Nanobody replacements at the surface of a NIPSNAP protein

The starting design is a 121-residue nanobody that meets a NIPSNAP domain-containing protein from Bacilli mainly through its CDR2 and CDR3 loops. All structures and binding outcomes here are computational estimates, and none has been measured.

Target: MEVRLTKYRIKEGKSKRVDEWMDMLNENMDKVLIILKNENLYVETMFREKSSDGEFLYWYAIKGREVEVELTEEETNNKNEIIKKHMEFWEECIVPEEQPVINTEVVMIPKNIQEKMN

Starting nanobody: QVQLQESGGGLVQAGGSLRLSCAASGRTSSINAMGWFRQAPGTEREFVAAIIILLDRTYYADSVKGRFTISIDKAKNTVYLQMNSLKPEDTAVYYCAAERFWLGLGRPDYWGQGTQVTVSS

In silico complex, binder last:
Amino acid sequence: MEVRLTKYRIKEGKSKRVDEWMDMLNENMDKVLIILKNENLYVETMFREKSSDGEFLYWYAIKGREVEVELTEEETNNKNEIIKKHMEFWEECIVPEEQPVINTEVVMIPKNIQEKMN
Amino acid sequence: QVQLQESGGGLVQAGGSLRLSCAASGRTSSINAMGWFRQAPGTEREFVAAIIILLDRTYYADSVKGRFTISIDKAKNTVYLQMNSLKPEDTAVYYCAAERFWLGLGRPDYWGQGTQVTVSS
């Protein structure tokens, strides 16, 4: 199980496009969940911060071991559609720069919840 | 369970060219991006070039723009790095990398063993 947090800088003037990006993910949650199933992701959460240093997107994830998942042709098409849109927003909205390493210090998950994670 | 195999490294004179190949095998169906990193002795590993497979979009480090070209043969799951106008500072071990986690761009999940490129003056 891997828990990570990654910080990304949003390009100046793209705040509204990031709103549309988040709307796209929320409006397509059924397809997004196919991606999580395929990658054995338990949790993904995105946070946005605006400060004097800029505007940032933080990406928090809890990922299990790589597992083999069988998807139907329809599921494969649906996940690929969302991945393409997501990457187009990423390219438009995110500054392509080396990201700082954010160290994971401690992961606290109650045992009854952790047992549902592989 | 993705294996990456680099080839094409070697010794070349400054101003020359080399073409690196990286073949991906195993469970490649969710590889989202492939690319190249390099590391010279006493330095940190640095990004060189990448391609996002579904978008057929390429990215380059500033130090190699205009000299290096990344491309992909999707049928063979093989990415290429054409390196032209090579300089002694391009001397490094070149690593192929692949990324499966679509929301974690820039953090490769798989690495090759590396291939040495040496550019002599």

Numbering runs sequentially along each chain, without an antibody scheme. In CDR2, L54 and L55 lie along the target's helical surface from N80 to E88, while R57 and Y59 engage target E91. In CDR3, W102 nestles against target L25, I35 and H86, and R107 sits near the similarly charged target R4. Each round makes replacements in the parent sequence, meaning the best design so far.

Can you tell me whether binding gets worse or better with F101V and L105P in CDR3?

Prediction: Better, most likely. F101 only grazes target E39, whereas the smaller valine settles against target M87. Proline keeps leucine's contact with target W90, adds M87 and makes a backbone hydrogen bond to target Q99. Its ring may also steady the loop, though the two effects cannot be separated. Both replacements enter the parent sequence.

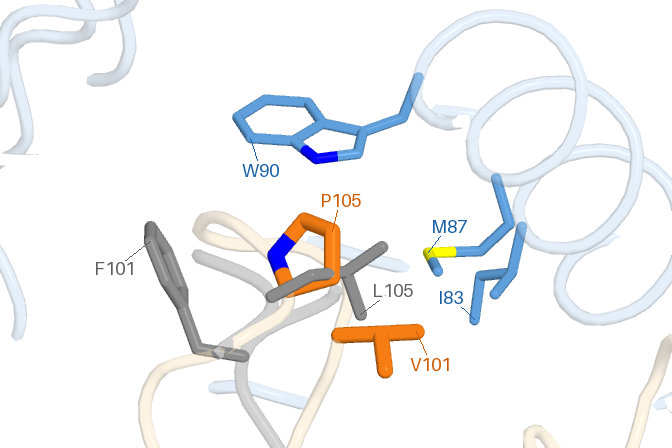
F101V and L105P near target I83, M87 and W90, with the old binder laid onto the new pose, old side chains gray, new ones orange and target residues blue. Only one of the repeated predictions is pictured each time, with dashes for its possible hydrogen bonds; only those that persist from model to model count as bonds in the text.

How does the CDR3 variant with W102G and L103K stack up against the parent sequence on binding?

Prediction: Behind it. W102 has extensive contacts, including target I35, E44, W59 and H86, and L103 touches target L41. The variant cannot be placed reliably, so its contacts are unknown, but losing two large hydrophobic groups is a plausible cause. Neither replacement is kept.

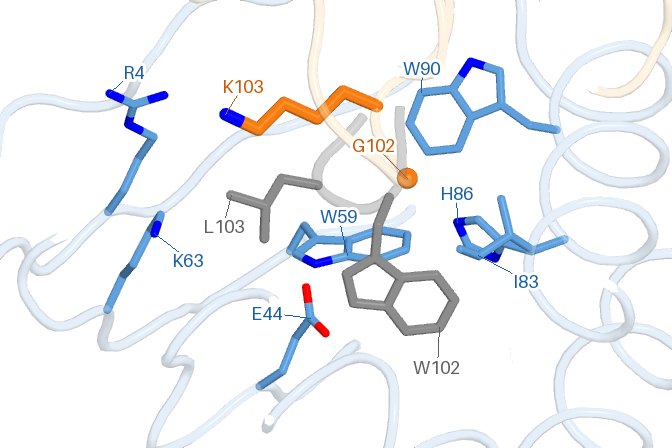
W102G and L103K with target R4, E44, W59 and H86.

How would binding shift if the nanobody took on N32I in CDR1 and R107Y in CDR3?

Prediction: It would probably strengthen. Tyrosine removes a positive charge beside target R4, which may relieve repulsion. Both new side chains touch the target only lightly, I32 at I83 and M87. The pose also shifts, bringing binder V101 against target E39, so the gain is hard to assign. Both are carried forward.

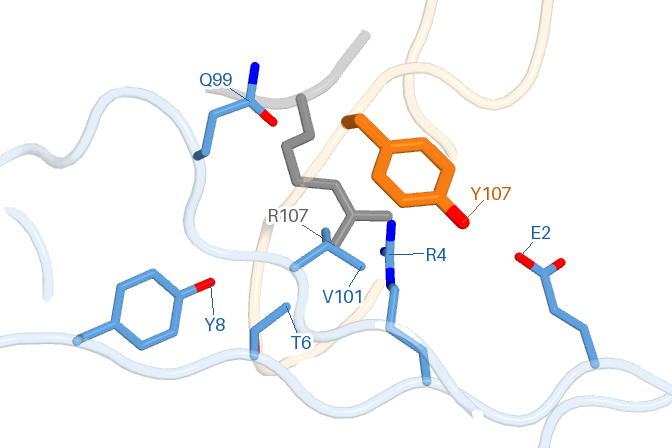
R107Y with target E2, R4 and V101.

With S30H in CDR1 and R100K in CDR3, is binding tightened or loosened?

Prediction: Seemingly neither. Histidine turns serine's faint contact with target E39 into a hydrogen bond, and lysine preserves arginine's salt bridge to target E2. Binder R27 and L103 lose hydrogen bonds, perhaps offsetting the gain. The parent sequence stands.

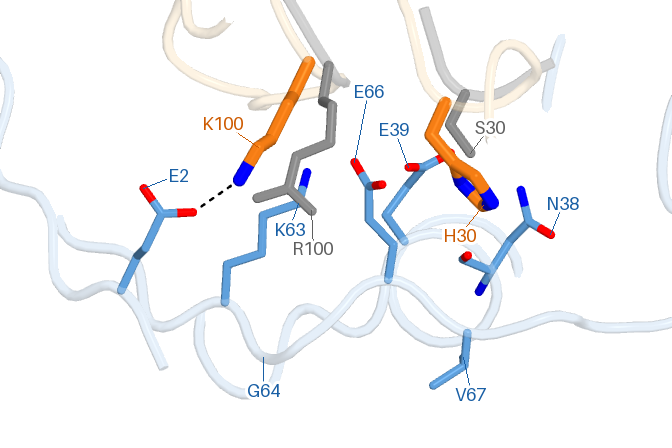
S30H and R100K with target E2, E39 and K63.

Does binding get worse or better with L103G and P105D in CDR3?

Prediction: Worse, most likely. Glycine gives up leucine's contacts with target E44, M46 and H86. Aspartate gains a salt bridge to target R4 but abandons proline's place against M87 and W90, and its backbone bond to Y8. The charge pair apparently cannot repay those losses, and both replacements are dropped.

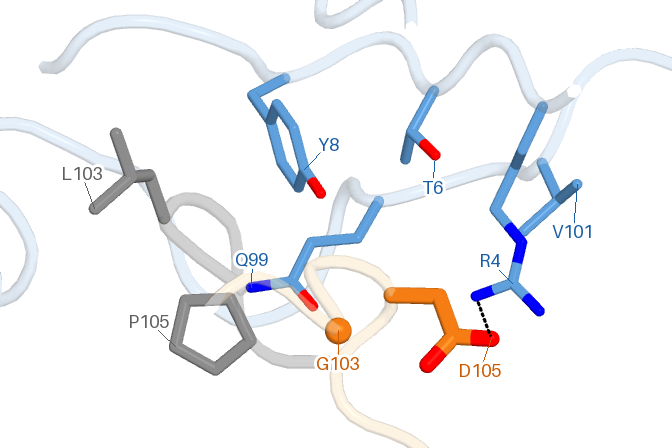
L103G and P105D near target R4, Y8 and V101, with the old binder laid onto the new pose.

How does the CDR2 variant with L54F and R57S compare with the parent sequence on binding?

Prediction: Ahead of it. Phenylalanine keeps leucine's contacts with target N80 and I83 and extends to K84, suggesting that a broad ring suits this helix. Serine trades arginine's salt bridge with target E91 for a hydrogen bond. Binder S30 also gains hydrogen bonds to target N38 and K79. The pair joins the parent sequence and shares the credit.

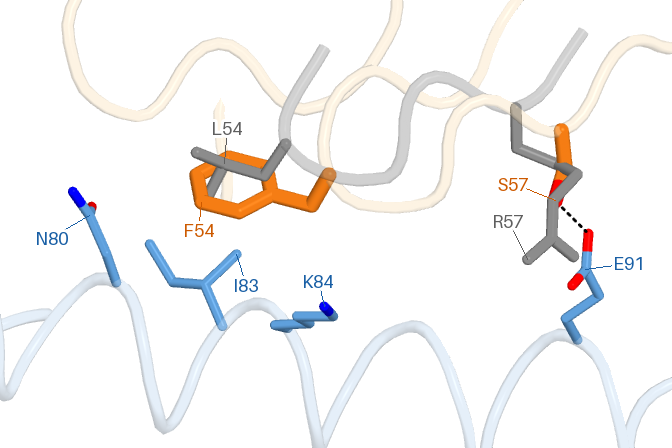
L54F and R57S with target N80, I83, K84 and E91.

How would binding shift with I52V in CDR2 and L103K in CDR3?

Prediction: It would likely weaken a great deal. I52 rests on target M87 and W90, but the shorter valine hardly reaches the surface. Lysine loses leucine's contact with target W59 and brings a positive charge up to target R4. Lost packing and repulsion may both contribute, and the variant is set aside.

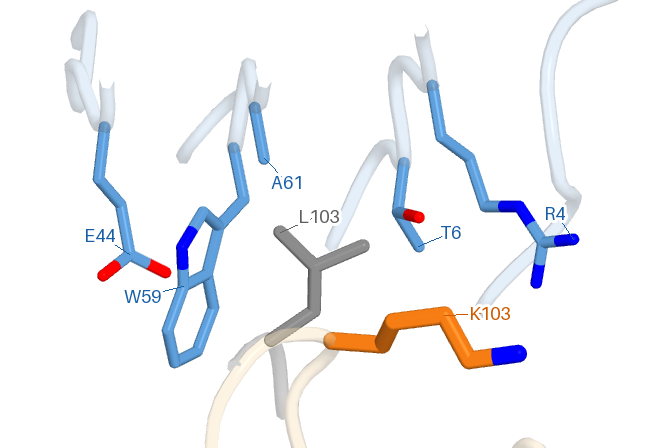
L103K with target R4, E44 and W59.

With G104M and D109Y in CDR3, is binding tightened or loosened?

Prediction: Loosened, by the look of it. Methionine touches target Y8 and W59, but glycine's backbone hydrogen bond to Y8 disappears, as do both bonds from binder S30. Position 109 makes only glancing contacts before and after. Extra bulk may disturb the loop's seating, and neither replacement is kept.

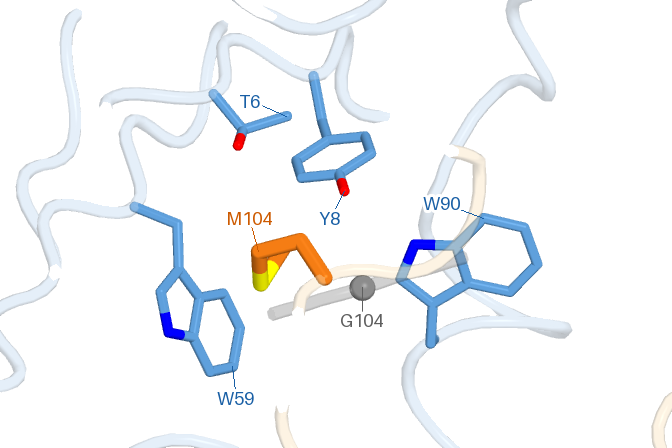
G104M with target Y8, W59 and W90.

Can you tell me whether binding gets worse or better with S57N in CDR2 and P105Y in CDR3?

Prediction: Much worse, most likely. Asparagine loses serine's hydrogen bond to target E91. Tyrosine retains proline's contacts with target Y8 and W90 but misses M87, and binder I52 comes off W90. A large ring may fit poorly where the two loops meet. The parent sequence is unchanged.

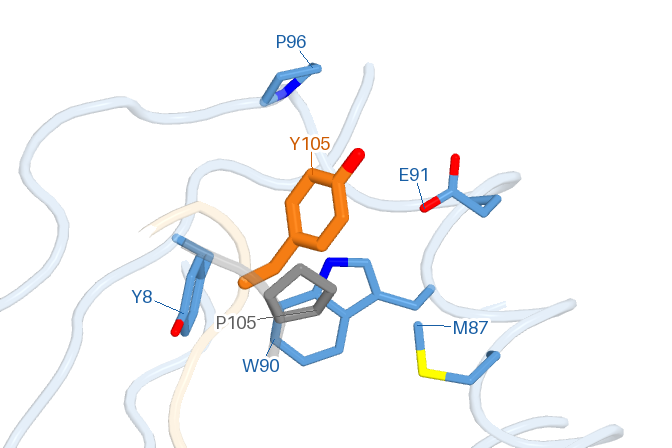
P105Y with target Y8, M87 and W90.

How does the variant with Y59S in CDR2 and P105K in CDR3 stack up against the parent sequence?

Prediction: Behind it on binding. Y59 hydrogen-bonds to target E91 and leans on P96, whereas serine makes no lasting contact. Lysine keeps proline's partners, so the cost may lie in the missing tyrosine or a more flexible CDR3. Both are discarded.

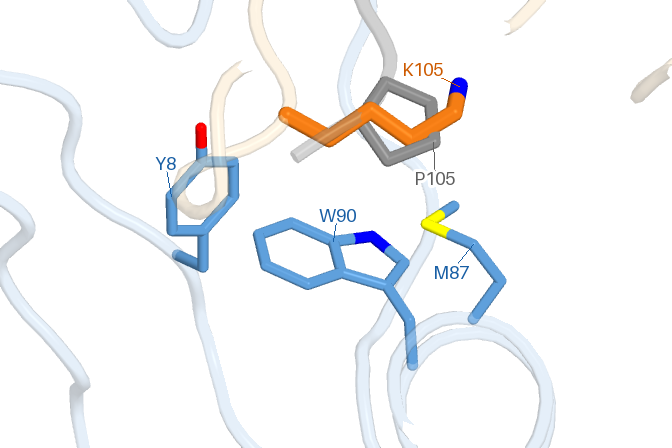
P105K with target Y8, M87 and W90.

How would binding shift if the nanobody took on S30F in CDR1 and L55F in CDR2?

Prediction: It would likely weaken sharply. F30 touches target N38 and K79 but cannot make serine's hydrogen bonds to them. F55 meets the same target residues as leucine, M87, E88 and E91, while binder I52 and F54 lose contacts, which hints at crowding. Neither is carried forward.

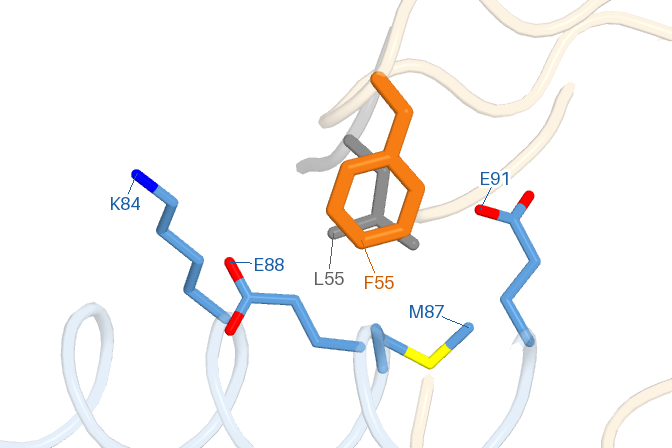
L55F with target M87, E88 and E91.

With R27F in CDR1 and R100E in CDR3, is binding tightened or loosened?

Prediction: Loosened, by the look of it. R27 hydrogen-bonds to target N38 and the backbone of V67, while phenylalanine finds no stable partner. Glutamate exchanges R100's salt bridge with target E39 for one with K63. That sensible pairing seems too little to offset the lost bonds, and the parent sequence stands.

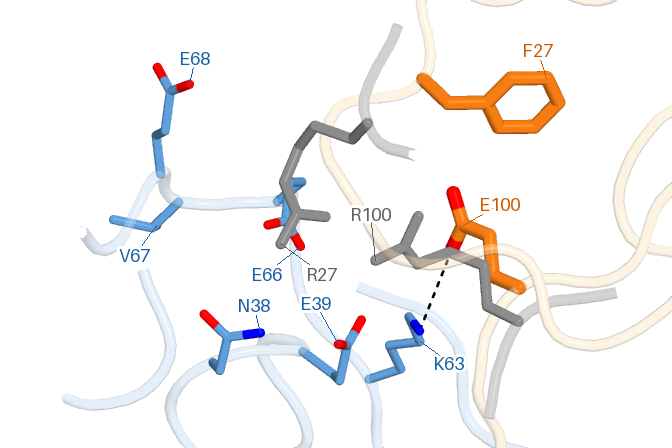
R27F and R100E with target N38, E39, K63 and V67.

Does binding get worse or better with L103I and Y107E in CDR3?

Prediction: Worse, most likely. Isoleucine keeps leucine's contact with target W59 but exchanges R4 for H86. Y107 lies against target R4 and V101, whereas glutamate merely brushes the latter. Uncovering R4 at both positions may explain the decline. Both are dropped.

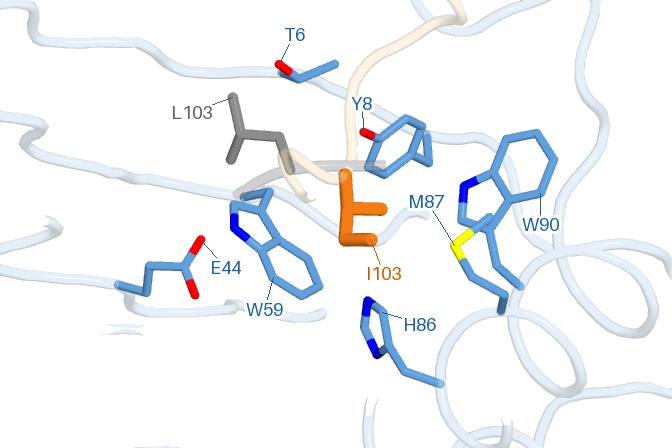
L103I with target W59 and H86.

How does the variant with F54Q in CDR2 and P105F in CDR3 compare with the parent sequence on binding?

Prediction: Far behind it. Glutamine only skims target N80, I83 and K84, where phenylalanine sits snugly. F105 keeps target W90 but loses proline's contact with M87 and its backbone bond to Y8. Two footholds seem to erode together, and the variant goes no further.

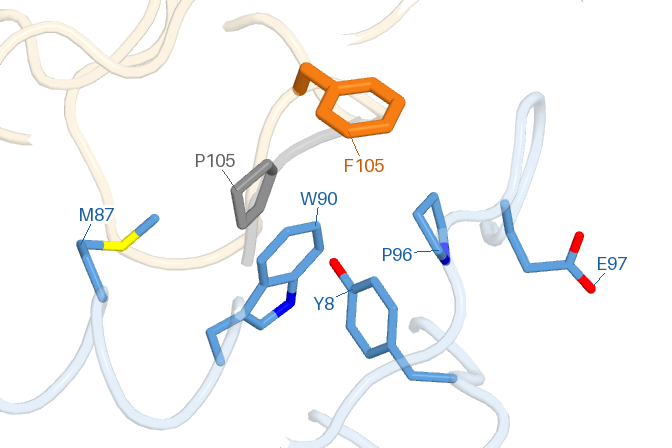
P105F with target Y8, M87 and W90.

How would binding shift with G104D and Y110R in CDR3?

Prediction: It would likely weaken greatly. Aspartate gains a salt bridge to target R4 and a hydrogen bond to T6, but it approaches negatively charged E44 and loses glycine's bond to Y8. Arginine replaces tyrosine's hydrogen bond and packing at target E66 with a salt bridge. The new charge pairs apparently cannot compensate, and neither replacement is kept.

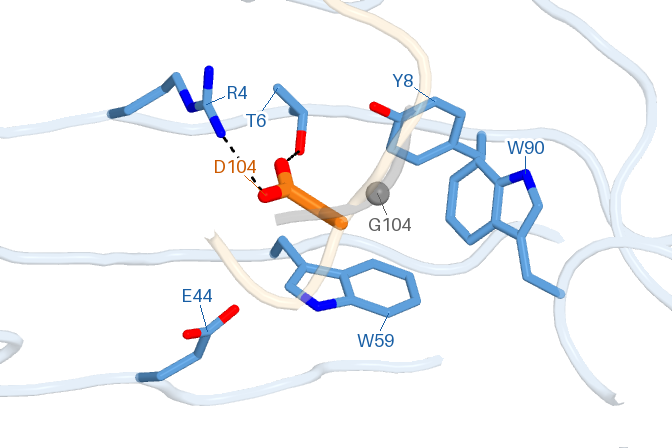
G104D with target R4, T6, Y8 and E44.

With L55S in CDR2 and Y107D in CDR3, is binding tightened or loosened?

Prediction: Considerably loosened, by the look of it. Serine hydrogen-bonds to target E91 but surrenders leucine's packing along M87, E88 and E91. Aspartate keeps tyrosine's neighbors and forms a salt bridge with target R4, yet the pose shifts. Reduced hydrophobic cover may be responsible. The parent sequence stays.

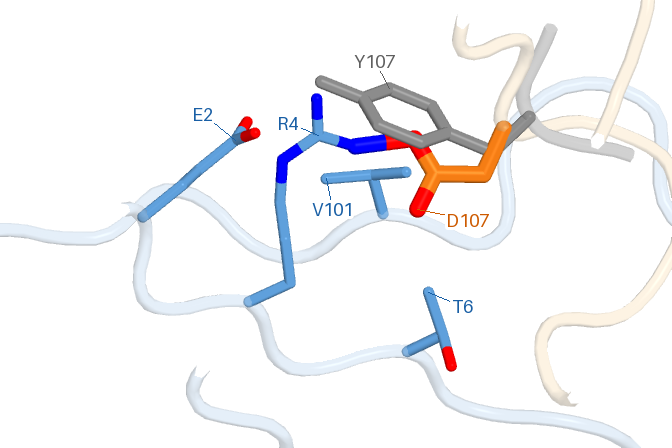
Y107D with target R4 and V101.

Can you tell me whether binding gets worse or better with R100N and D109S in CDR3?

Prediction: Worse, most likely. Asparagine swaps arginine's salt bridge with target E39 for a hydrogen bond to E66, and binder Y110 loses its packing there. D109 has little contact to lose, so position 100 is the likelier cause. Both are set aside.

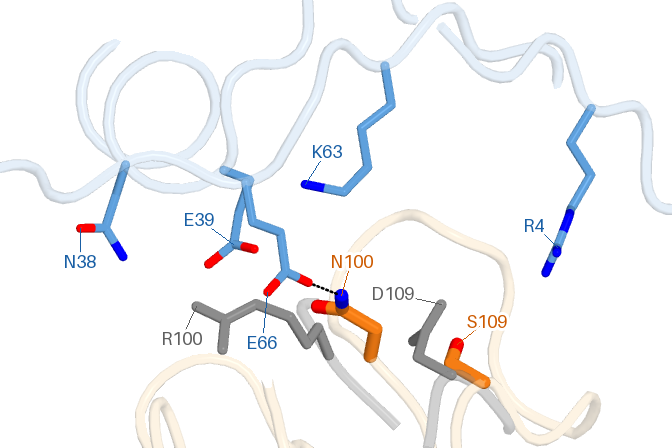
R100N and D109S with target R4, E39 and E66.

How does the variant with S30V in CDR1 and G104R in CDR3 stack up against the parent sequence?

Prediction: Far behind it on binding. Valine lacks serine's hydroxyl for target N38 and K79. Arginine touches target W90 but loses glycine's bond to Y8, and binder I52, W102 and P105 all shed contacts. Position 104 again seems to accommodate a side chain poorly. Neither is kept.

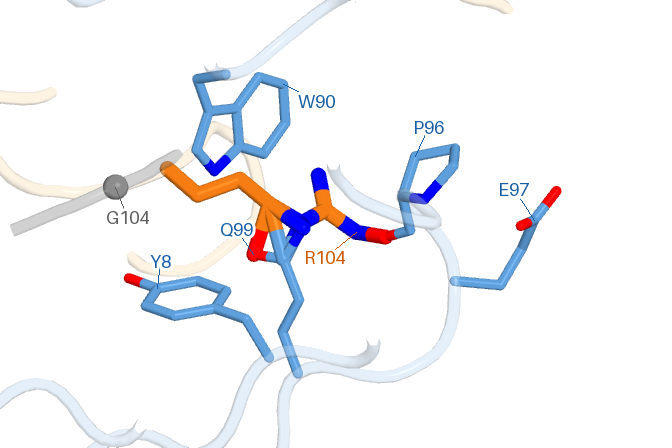
G104R with target Y8 and W90.

How would binding shift if the nanobody took on S30I in CDR1 and V101I in CDR3?

Prediction: It would likely weaken. I101 adds target M87 to valine's contacts with I35, E39 and I83. However, I30 trades serine's hydrogen bonds for contact with target E39, and binder R100 loses its salt bridge there. The polar losses probably dominate, and both replacements are dropped.

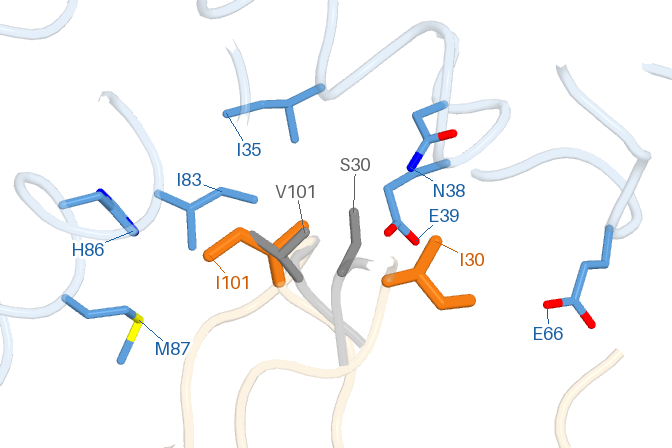
S30I and V101I with target I35, N38, E39 and M87.

The best design overall comes from round 6 and carries N32I, L54F, R57S, F101V, L105P and R107Y. It is predicted to bind far better than the starting design, with moderate confidence in the modelled interface.

Final nanobody: QVQLQESGGGLVQAGGSLRLSCAASGRTSSIIAMGWFRQAPGTEREFVAAIIIFLDSTYYADSVKGRFTISIDKAKNTVYLQMNSLKPEDTAVYYCAAERVWLGPGYPDYWGQGTQVTVSS

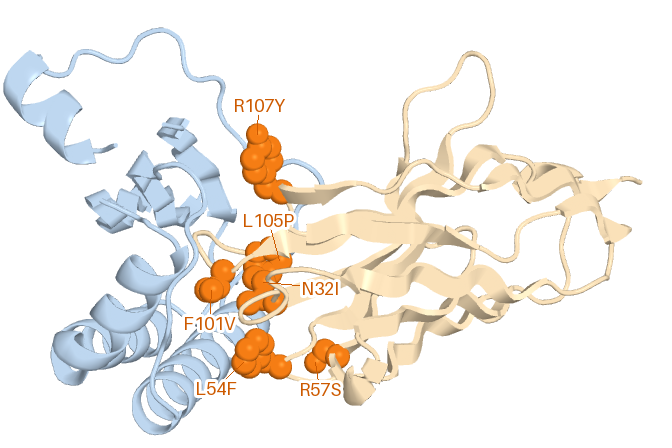
The final complex, with the target pale blue, the binder pale orange and side chains that differ from the start as orange spheres.

Because replacements come in pairs, the preferences at single positions are inferences. Along the target's helical surface from N80 to E91, the predictions favor fitted hydrophobic side chains: isoleucine at binder 52, phenylalanine at 54 and leucine at 55. In CDR3 they favor compact V101 and the bulkier W102 and L103, followed by G104 and P105, whose backbone bonds to target Y8. Neutral, aromatic Y107 covers target R4.

Around that core, the predictions favor hydrogen-bonding groups: binder R27 and S30 at target N38, S57 and Y59 at target E91, and Y110 at target E66. A positive side chain suits binder 100. They disfavor side chains at 104, replacing P105, hydrophobic residues at 30, lysine at 103, and giving up close packing or established hydrogen bonds for a new salt bridge.